# Reshaping a nanobody against a Ralstonia DUF1436 protein

The target is a DUF1436 family protein from Ralstonia. Its binding site combines a loop and neighbouring strands with a helical flank. All structures and binding effects here come from computation, not measurement.

Target sequence: MEKIDAVANAYFNEDFFYICTMSQGMLDYVDPDAAPHYLEPGANDAELGEALRLALRESKCVSAENFQNLFKSGVIQNAEQERVAAVMARYGYKTKRAMYKNMRCCWIKLQGGVIEIKPTFHKSMDSYTGLSSGGPEIIHLKDAVSDAEVGAALREGFARCTGAL

Starting nanobody: QVQLQESGGGLVQAGGSLRLSCAASGRTDSLEFMGWFRQAPGKEREFVTAIYLSTDSTNYADSVKGRFTISRDNAKNTAYLQMNSLKPEDTAVYYCAGSDTPRAVVVGKDFYWGQGTQVTVSS

Numbering is sequential along each chain and follows no antibody scheme. At the start, the binder gathers around target Met26, Leu27 and Asp28, while its framework meets target Phe71 and Lys72. Of its three binding loops, CDR3 supplies the most contacts. Each design is compared with its parent, the best design so far.

## 1. Asn59Leu + Ala104Met + Lys109Tyr

Would you expect these substitutions to destabilise the complex?

Result: Yes, the complex is likely destabilised, and the parent stays.

In the parent, binder Asn59 hydrogen-bonds to the backbone of target Met26, Ala104 pairs backbones with target Asp28, and Lys109 forms a salt bridge with target Asp126. The variant cannot be placed reliably, so the cause is unclear, though its new side chains could not reproduce that hydrogen bond at 59 or the salt bridge.

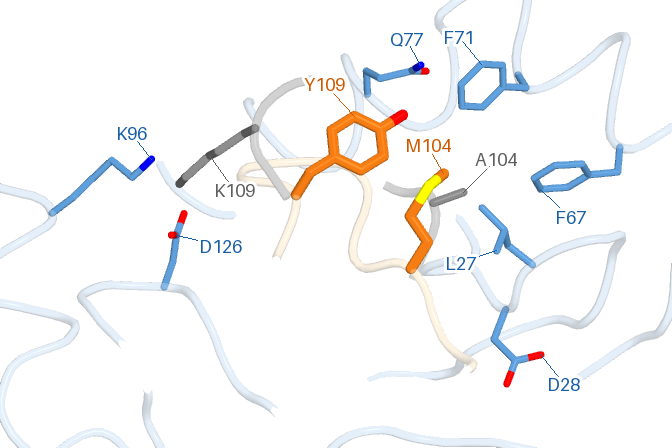
Ala104Met and Lys109Tyr, with old side chains in gray, new ones in orange and target residues, including Leu27, Asp28 and Asp126, in blue. In every panel, a dashed line is a polar contact in that particular model; the discussion ignores those that don't recur across predictions.

## 2. Thr55Phe + Ala104Val + Lys109Asn

Does this variant outperform the parent in binding the target?

Result: Yes, it is predicted to, and it becomes the parent.

In CDR3, Val104 keeps the backbone bond to target Asp28, adds one to target Val30 and rests against target Leu27. Valine favors an extended backbone, which may suit this strand-like pairing. In CDR2, Phe55 reaches target Met1.

Binder Asn109 gives up both the salt bridge and a possible repulsion from target Lys96, while binder Arg103 gains contacts with target Ala8, Asn9 and Asp28. No single substitution can take the credit.

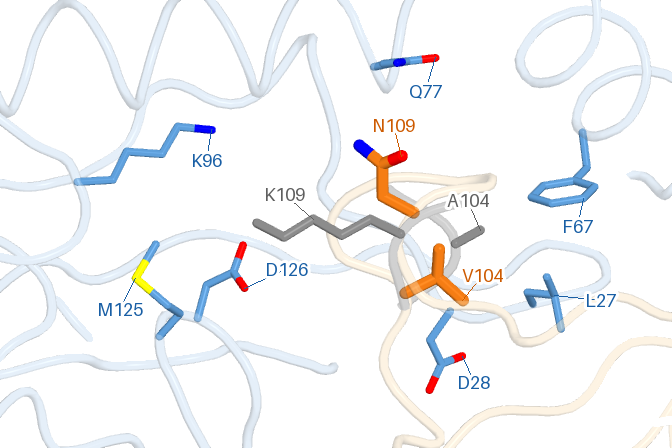
Ala104Val and Lys109Asn near target Leu27, Asp28, Lys96 and Asp126.

## 3. Glu32Tyr + Val104Ile

Would this pair help or hurt the interaction?

Result: It is predicted to hurt, and is dropped.

In the parent, Glu32 of CDR1 only grazes target Gly130, whereas Val104 is closely paired with the target backbone. With no dependable model of the variant, the contacts cannot tell us which change is responsible.

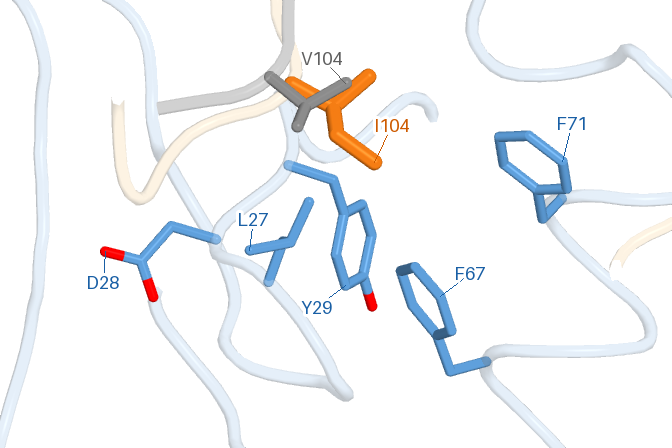
Val104Ile among target Leu27, Tyr29, Phe67 and Phe71.

## 4. Glu32Tyr + Val107Gly

Is this a gain-of-affinity combination?

Result: No, predicted affinity falls, so the parent stands.

Glycine removes the CDR3 side chain that lies against target Phe71, and the variant's binding geometry is uncertain. Glu32Tyr is common to this setback and the previous one, which makes it a suspect, although it is not tested alone.

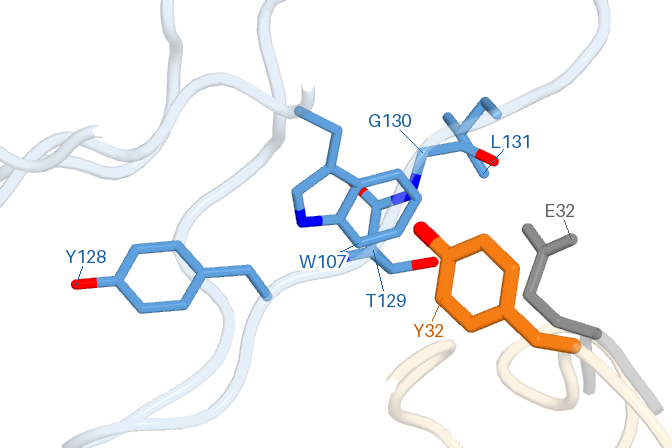
Glu32Tyr, laid onto the parent's pose, near target Trp107, Thr129 and Gly130.

## 5. Ser54Thr + Asn59Thr + Asp100Tyr

Is the nanobody a worse binder after these substitutions?

Result: Yes, it is predicted to bind worse, and they are discarded.

Binder Tyr100 trades the salt bridge to target Lys123 for contact with target Thr129. Binder Thr59 loses the hydrogen bond to target Met26 and merely brushes it, while position 54 has no lasting contact either way. The lost polar interactions plausibly outweigh the new packing.

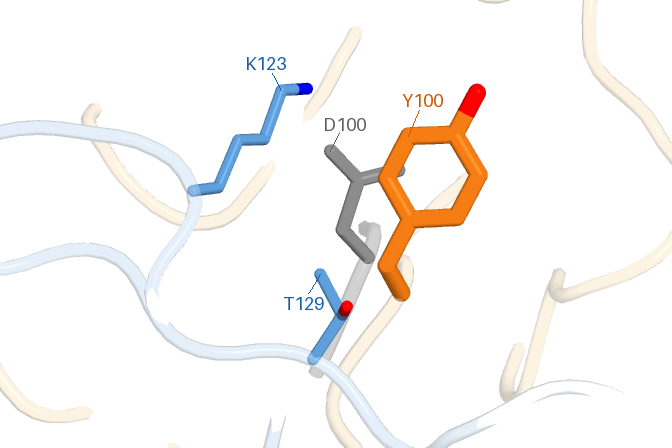
Asp100Tyr beside target Lys123 and Thr129.

## 6. Arg103Ser + Val104Ala

Should we expect this pair to destabilise the complex?

Result: Yes, the computed complex is less stable, and the parent remains.

The parent's Arg103 lies against target Val7, Met22 and Trp107, hydrogen-bonds to target Ala8, Asn9 and Ile108, and forms a salt bridge with target Asp28. Serine cannot span that network, and alanine trims the side chain touching target Leu27. Shrinking both may remove too much, but there is no reliable structure to confirm it.

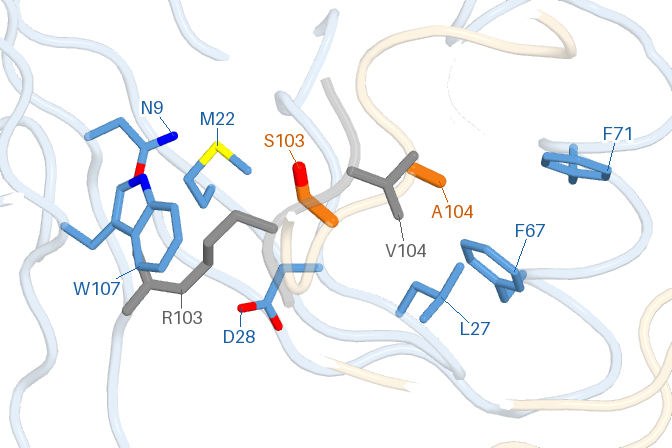
Arg103Ser and Val104Ala with target Asn9, Met22, Leu27, Asp28 and Trp107.

## 7. Glu32His + Asn59Asp + Arg103Lys

Is it fair to say that this variant outperforms the parent?

Result: No, it is predicted to underperform by a wide margin, and is set aside.

Lysine keeps the charge of binder Arg103 but lacks its flat, hydrogen-bond-rich tip. Aspartate at 59 cannot donate a hydrogen bond to the backbone of target Met26 as asparagine can. Either could matter, as could His32, since the variant settles into no convincing arrangement.

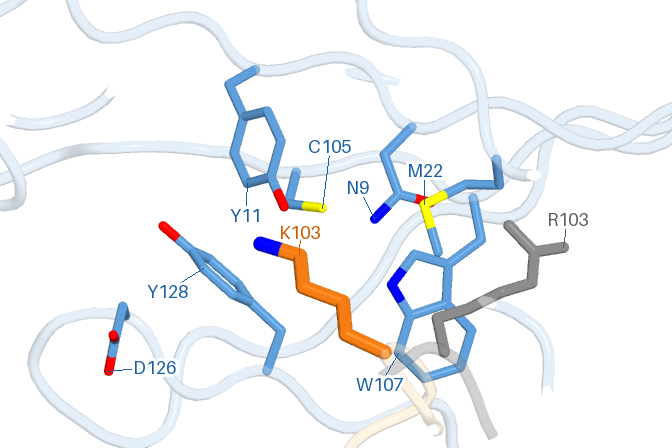
Arg103Lys, laid onto the parent's pose, near target Asn9, Tyr11, Met22 and Trp107.

## 8. Thr101Ser + Val107Gly + Gly108Leu

Would these CDR3 substitutions help or hurt?

Result: They help predicted binding, and this design becomes the parent.

Binder Gly107 nearly lets go of target Phe71, but Leu108 takes over the contact. This handover may explain why Val107Gly is tolerated here, as design 4 offers no replacement. Binder Ser101 still touches target Trp107, while Val104 gains target Tyr29 and Phe111 reaches target Phe71.

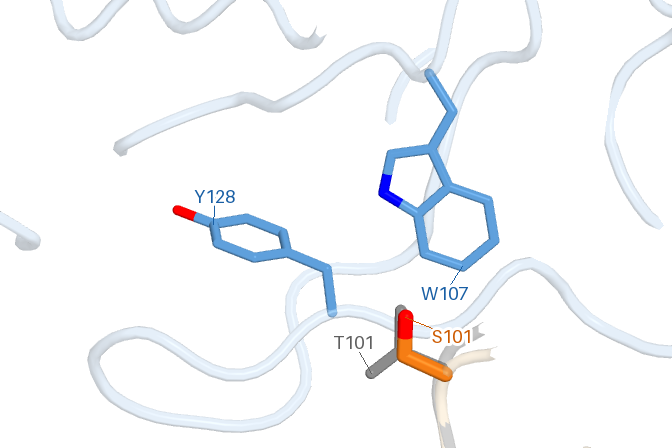
Thr101Ser beside target Trp107 and Tyr128.

## 9. Tyr52Asn + Leu108Ile + Asn109Phe

Do these substitutions bring a gain in affinity?

Result: No, predicted affinity drops sharply, and none is kept.

In the parent, Tyr52 covers target Leu27, Leu108 meets target Phe71, and Asn109 skims target Gln77. Removing the ring at 52 and moving the branch at 108 could disturb both hydrophobic contacts, but the variant's placement is too uncertain to say.

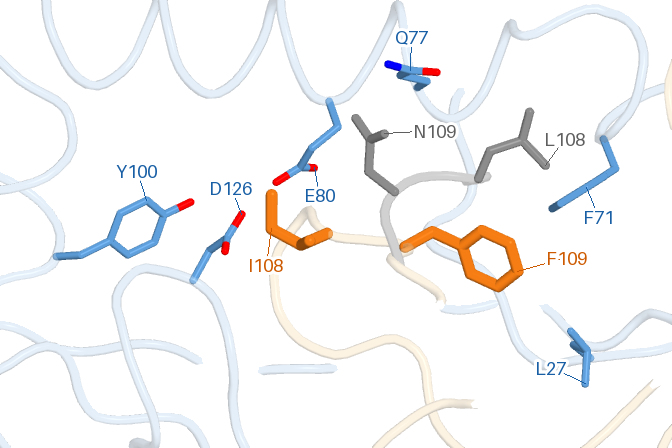
Leu108Ile and Asn109Phe, laid onto the parent's pose, near target Phe71, Gln77 and Asp126.

## 10. Asp100Gly + Arg103Ser + Leu108Met

Does this variant bind worse than the parent?

Result: Yes, modelled binding is weaker, so the parent is retained.

Binder Gly100 exchanges the salt bridge to target Lys123 for a backbone hydrogen bond to target Ser127. Ser103 replaces arginine's broad network with a hydrogen bond to target Glu80, and Met108 stays on target Phe71. Binder Val104 also loses target Tyr29 and its backbone bond to target Val30, suggesting a less well seated CDR3.

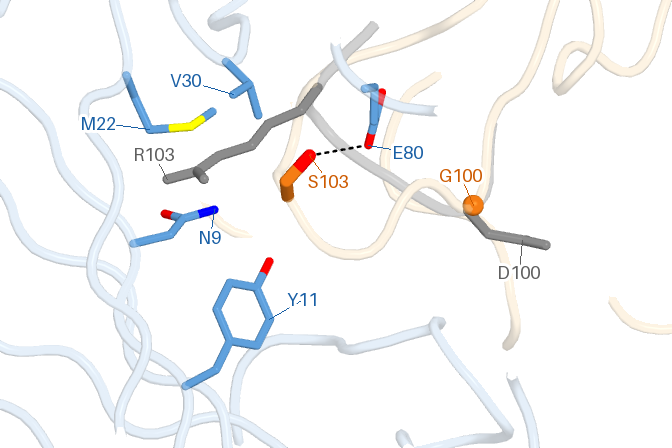
Asp100Gly and Arg103Ser, with the parent laid onto the new pose, near target Asn9, Met22 and Glu80.

## 11. Asp29Phe + Phe33Asp + Phe111Ile

Would you expect this combination to destabilise the complex?

Result: Yes, a large loss of stability is predicted, and it is rejected.

Binder Phe33 and Phe111 both press against target Leu27 in the parent, with Phe111 also meeting target Phe71. Binder Asp29 hardly reaches target Ser132. No trustworthy pose emerges, but losing both rings and putting a charge beside a leucine is a plausible cause.

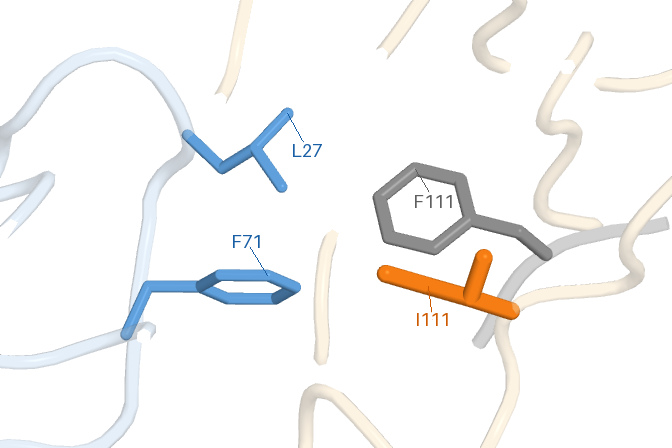
Phe111Ile beside target Leu27 and Phe71.

## 12. Arg103Ser + Val104Ile

Can this variant be said to outperform the parent?

Result: Yes, it is predicted to bind better, and becomes the parent.

Binder Ile104 preserves valine's backbone bonds and packing, and its extra carbon extends its reach to target Phe67 and Phe71. Ser103 keeps only contact with target Asp28, whose backbone gains a hydrogen bond from binder Tyr52.

Arginine's network is therefore dispensable here. Ser103 loses alongside Ala104 or Val104, so fuller packing at 104 may compensate, though those designs differ elsewhere too. Ile104's success here also adds to the suspicion of Glu32Tyr in design 3.

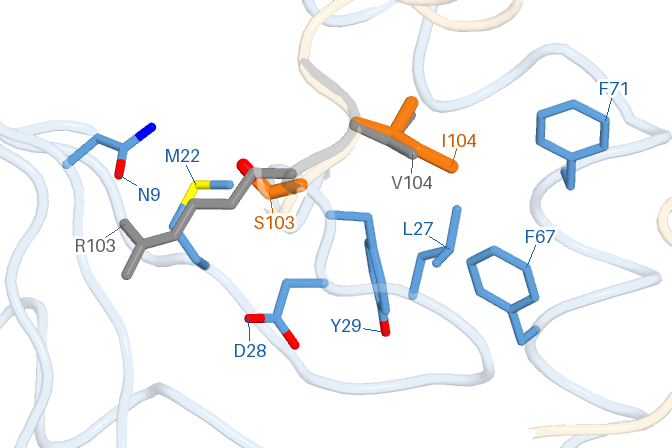
Arg103Ser and Val104Ile with target Leu27, Asp28, Tyr29, Phe67 and Phe71.

## 13. Asp29Thr + Tyr52Leu + Phe111Tyr

Do these substitutions help or hurt the interaction?

Result: They hurt predicted binding badly, and are dropped.

None of the new side chains holds a steady contact. Binder positions 52 and 111 both release target Leu27, and Tyr52's hydrogen bond disappears. The nanobody shifts, and its Ile104 loses target Val30 and Phe67. As in designs 9 and 11, altering the rings around target Leu27 appears costly.

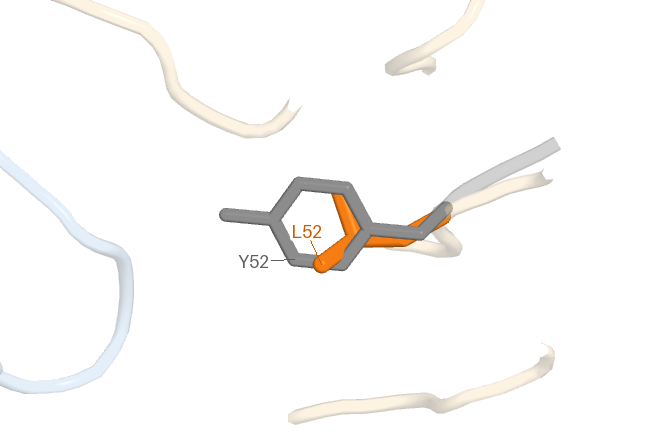
Tyr52Leu, with the parent laid onto the new pose and no target residue close enough to draw.

## 14. Val105Thr + Asn109Lys

Is this a gain-of-affinity pair?

Result: Yes, predicted affinity improves greatly, and both are carried forward.

Binder Lys109 restores the original salt bridge to target Asp126, despite the nearby positive charge of target Lys96. Thr105 stays against target Val30 but leaves target Glu80, and its hydroxyl may better suit these partly polar surroundings. Binder Val106 gains target Asp126, while Ile104 swaps target Phe71 for Ile76. The two substitutions' contributions cannot be separated.

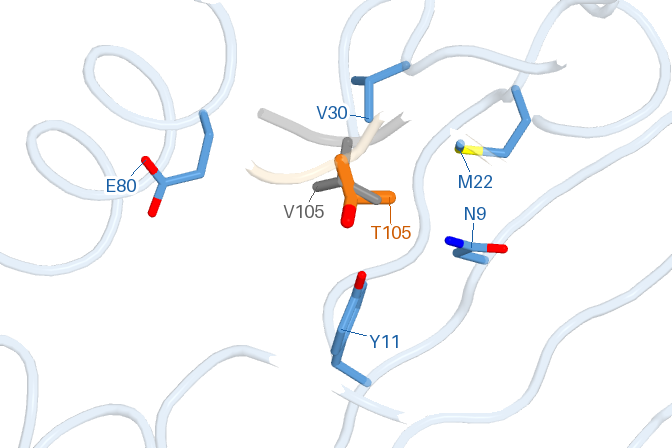
Val105Thr near target Asn9, Tyr11, Val30 and Glu80.

## 15. Tyr52Arg + Ser103Glu + Ile104Gly

Do these changes leave a worse binder than the parent?

Result: Yes, it is predicted to be far worse, and the parent stays.

Binder Arg52 forms a salt bridge with target Asp28, and Glu103 hydrogen-bonds to target Tyr11. But Gly104 loses isoleucine's packing and backbone pairing. The nanobody shifts, gaining hydrogen bonds to target Thr129 and Gly130 while breaking salt bridges to target Lys72 and Lys118. The new polar contacts apparently cannot replace the hydrophobic centre.

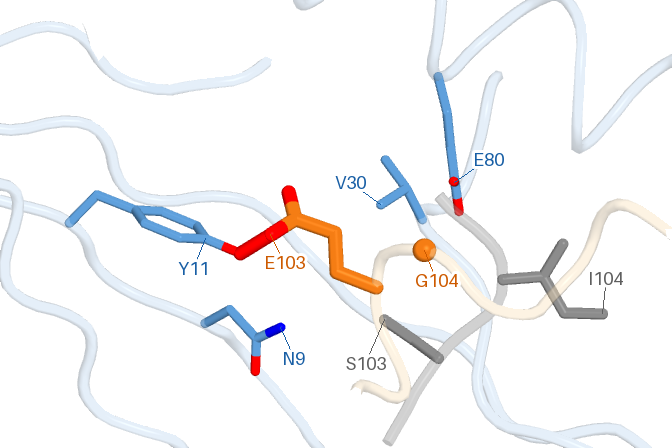
Ser103Glu and Ile104Gly, with the parent laid onto the new pose, near target Tyr11, Val30 and Glu80.

## 16. Ser103Pro + Val106His

Would this pair be expected to destabilise the complex?

Result: Yes, it is likely to be strongly destabilised, and neither is kept.

Binder position 103 moves from target Asp28 to Leu27, and His106 only grazes target Glu80 and Asp126, where valine sits snugly. Binder Glu32 gains a hydrogen bond to target Gly130. Looser packing, or strain from proline beside the paired backbone, may explain the loss.

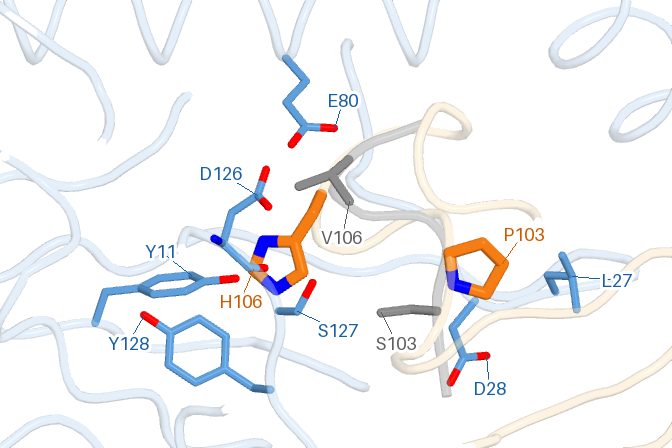
Ser103Pro and Val106His near target Leu27, Asp28, Glu80 and Asp126.

## What this target wants from a binder

Design 14 is the overall best, with far better predicted binding than the start and a confidently modelled interface. It carries Thr55Phe + Thr101Ser + Arg103Ser + Ala104Ile + Val105Thr + Val107Gly + Gly108Leu.

Final nanobody: QVQLQESGGGLVQAGGSLRLSCAASGRTDSLEFMGWFRQAPGKEREFVTAIYLSFDSTNYADSVKGRFTISRDNAKNTAYLQMNSLKPEDTAVYYCAGSDSPSITVGLKDFYWGQGTQVTVSS

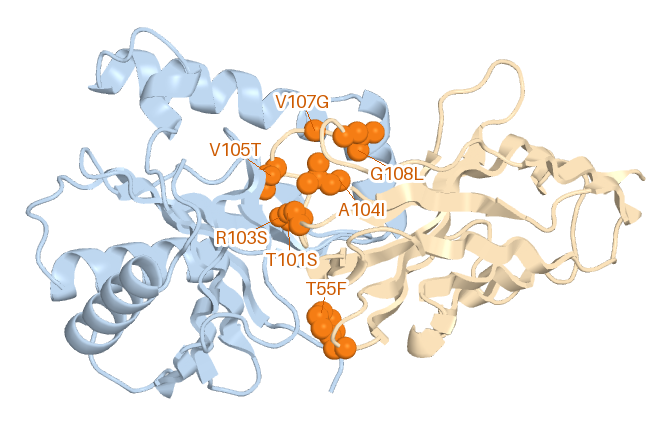
The final complex, with the target in pale blue, the binder in pale orange and side chains that differ from the start as orange spheres.

The predictions favor a branched hydrophobic residue at binder position 104, ideally isoleucine, pairing backbones with target Asp28 and Val30 while touching target Leu27 and Phe67. They favor keeping binder Phe33, Tyr52 and Phe111 around target Leu27, and a hydrophobic side chain such as Leu108 on target Phe71. Beside Ile104, the preferred binder residues are compact: Ser103, Thr105 and Val106.

At the polar edges, the best model pairs binder Asn59 with the backbone of target Met26, Asp100 with target Lys123, and Lys109 with target Asp126.

Because substitutions come in groups, individual blame is tentative. Still, the predictions argue against shrinking binder residue 104, altering the aromatic cluster, removing the charge at 100, or introducing Tyr32 or the Pro103 and His106 pair.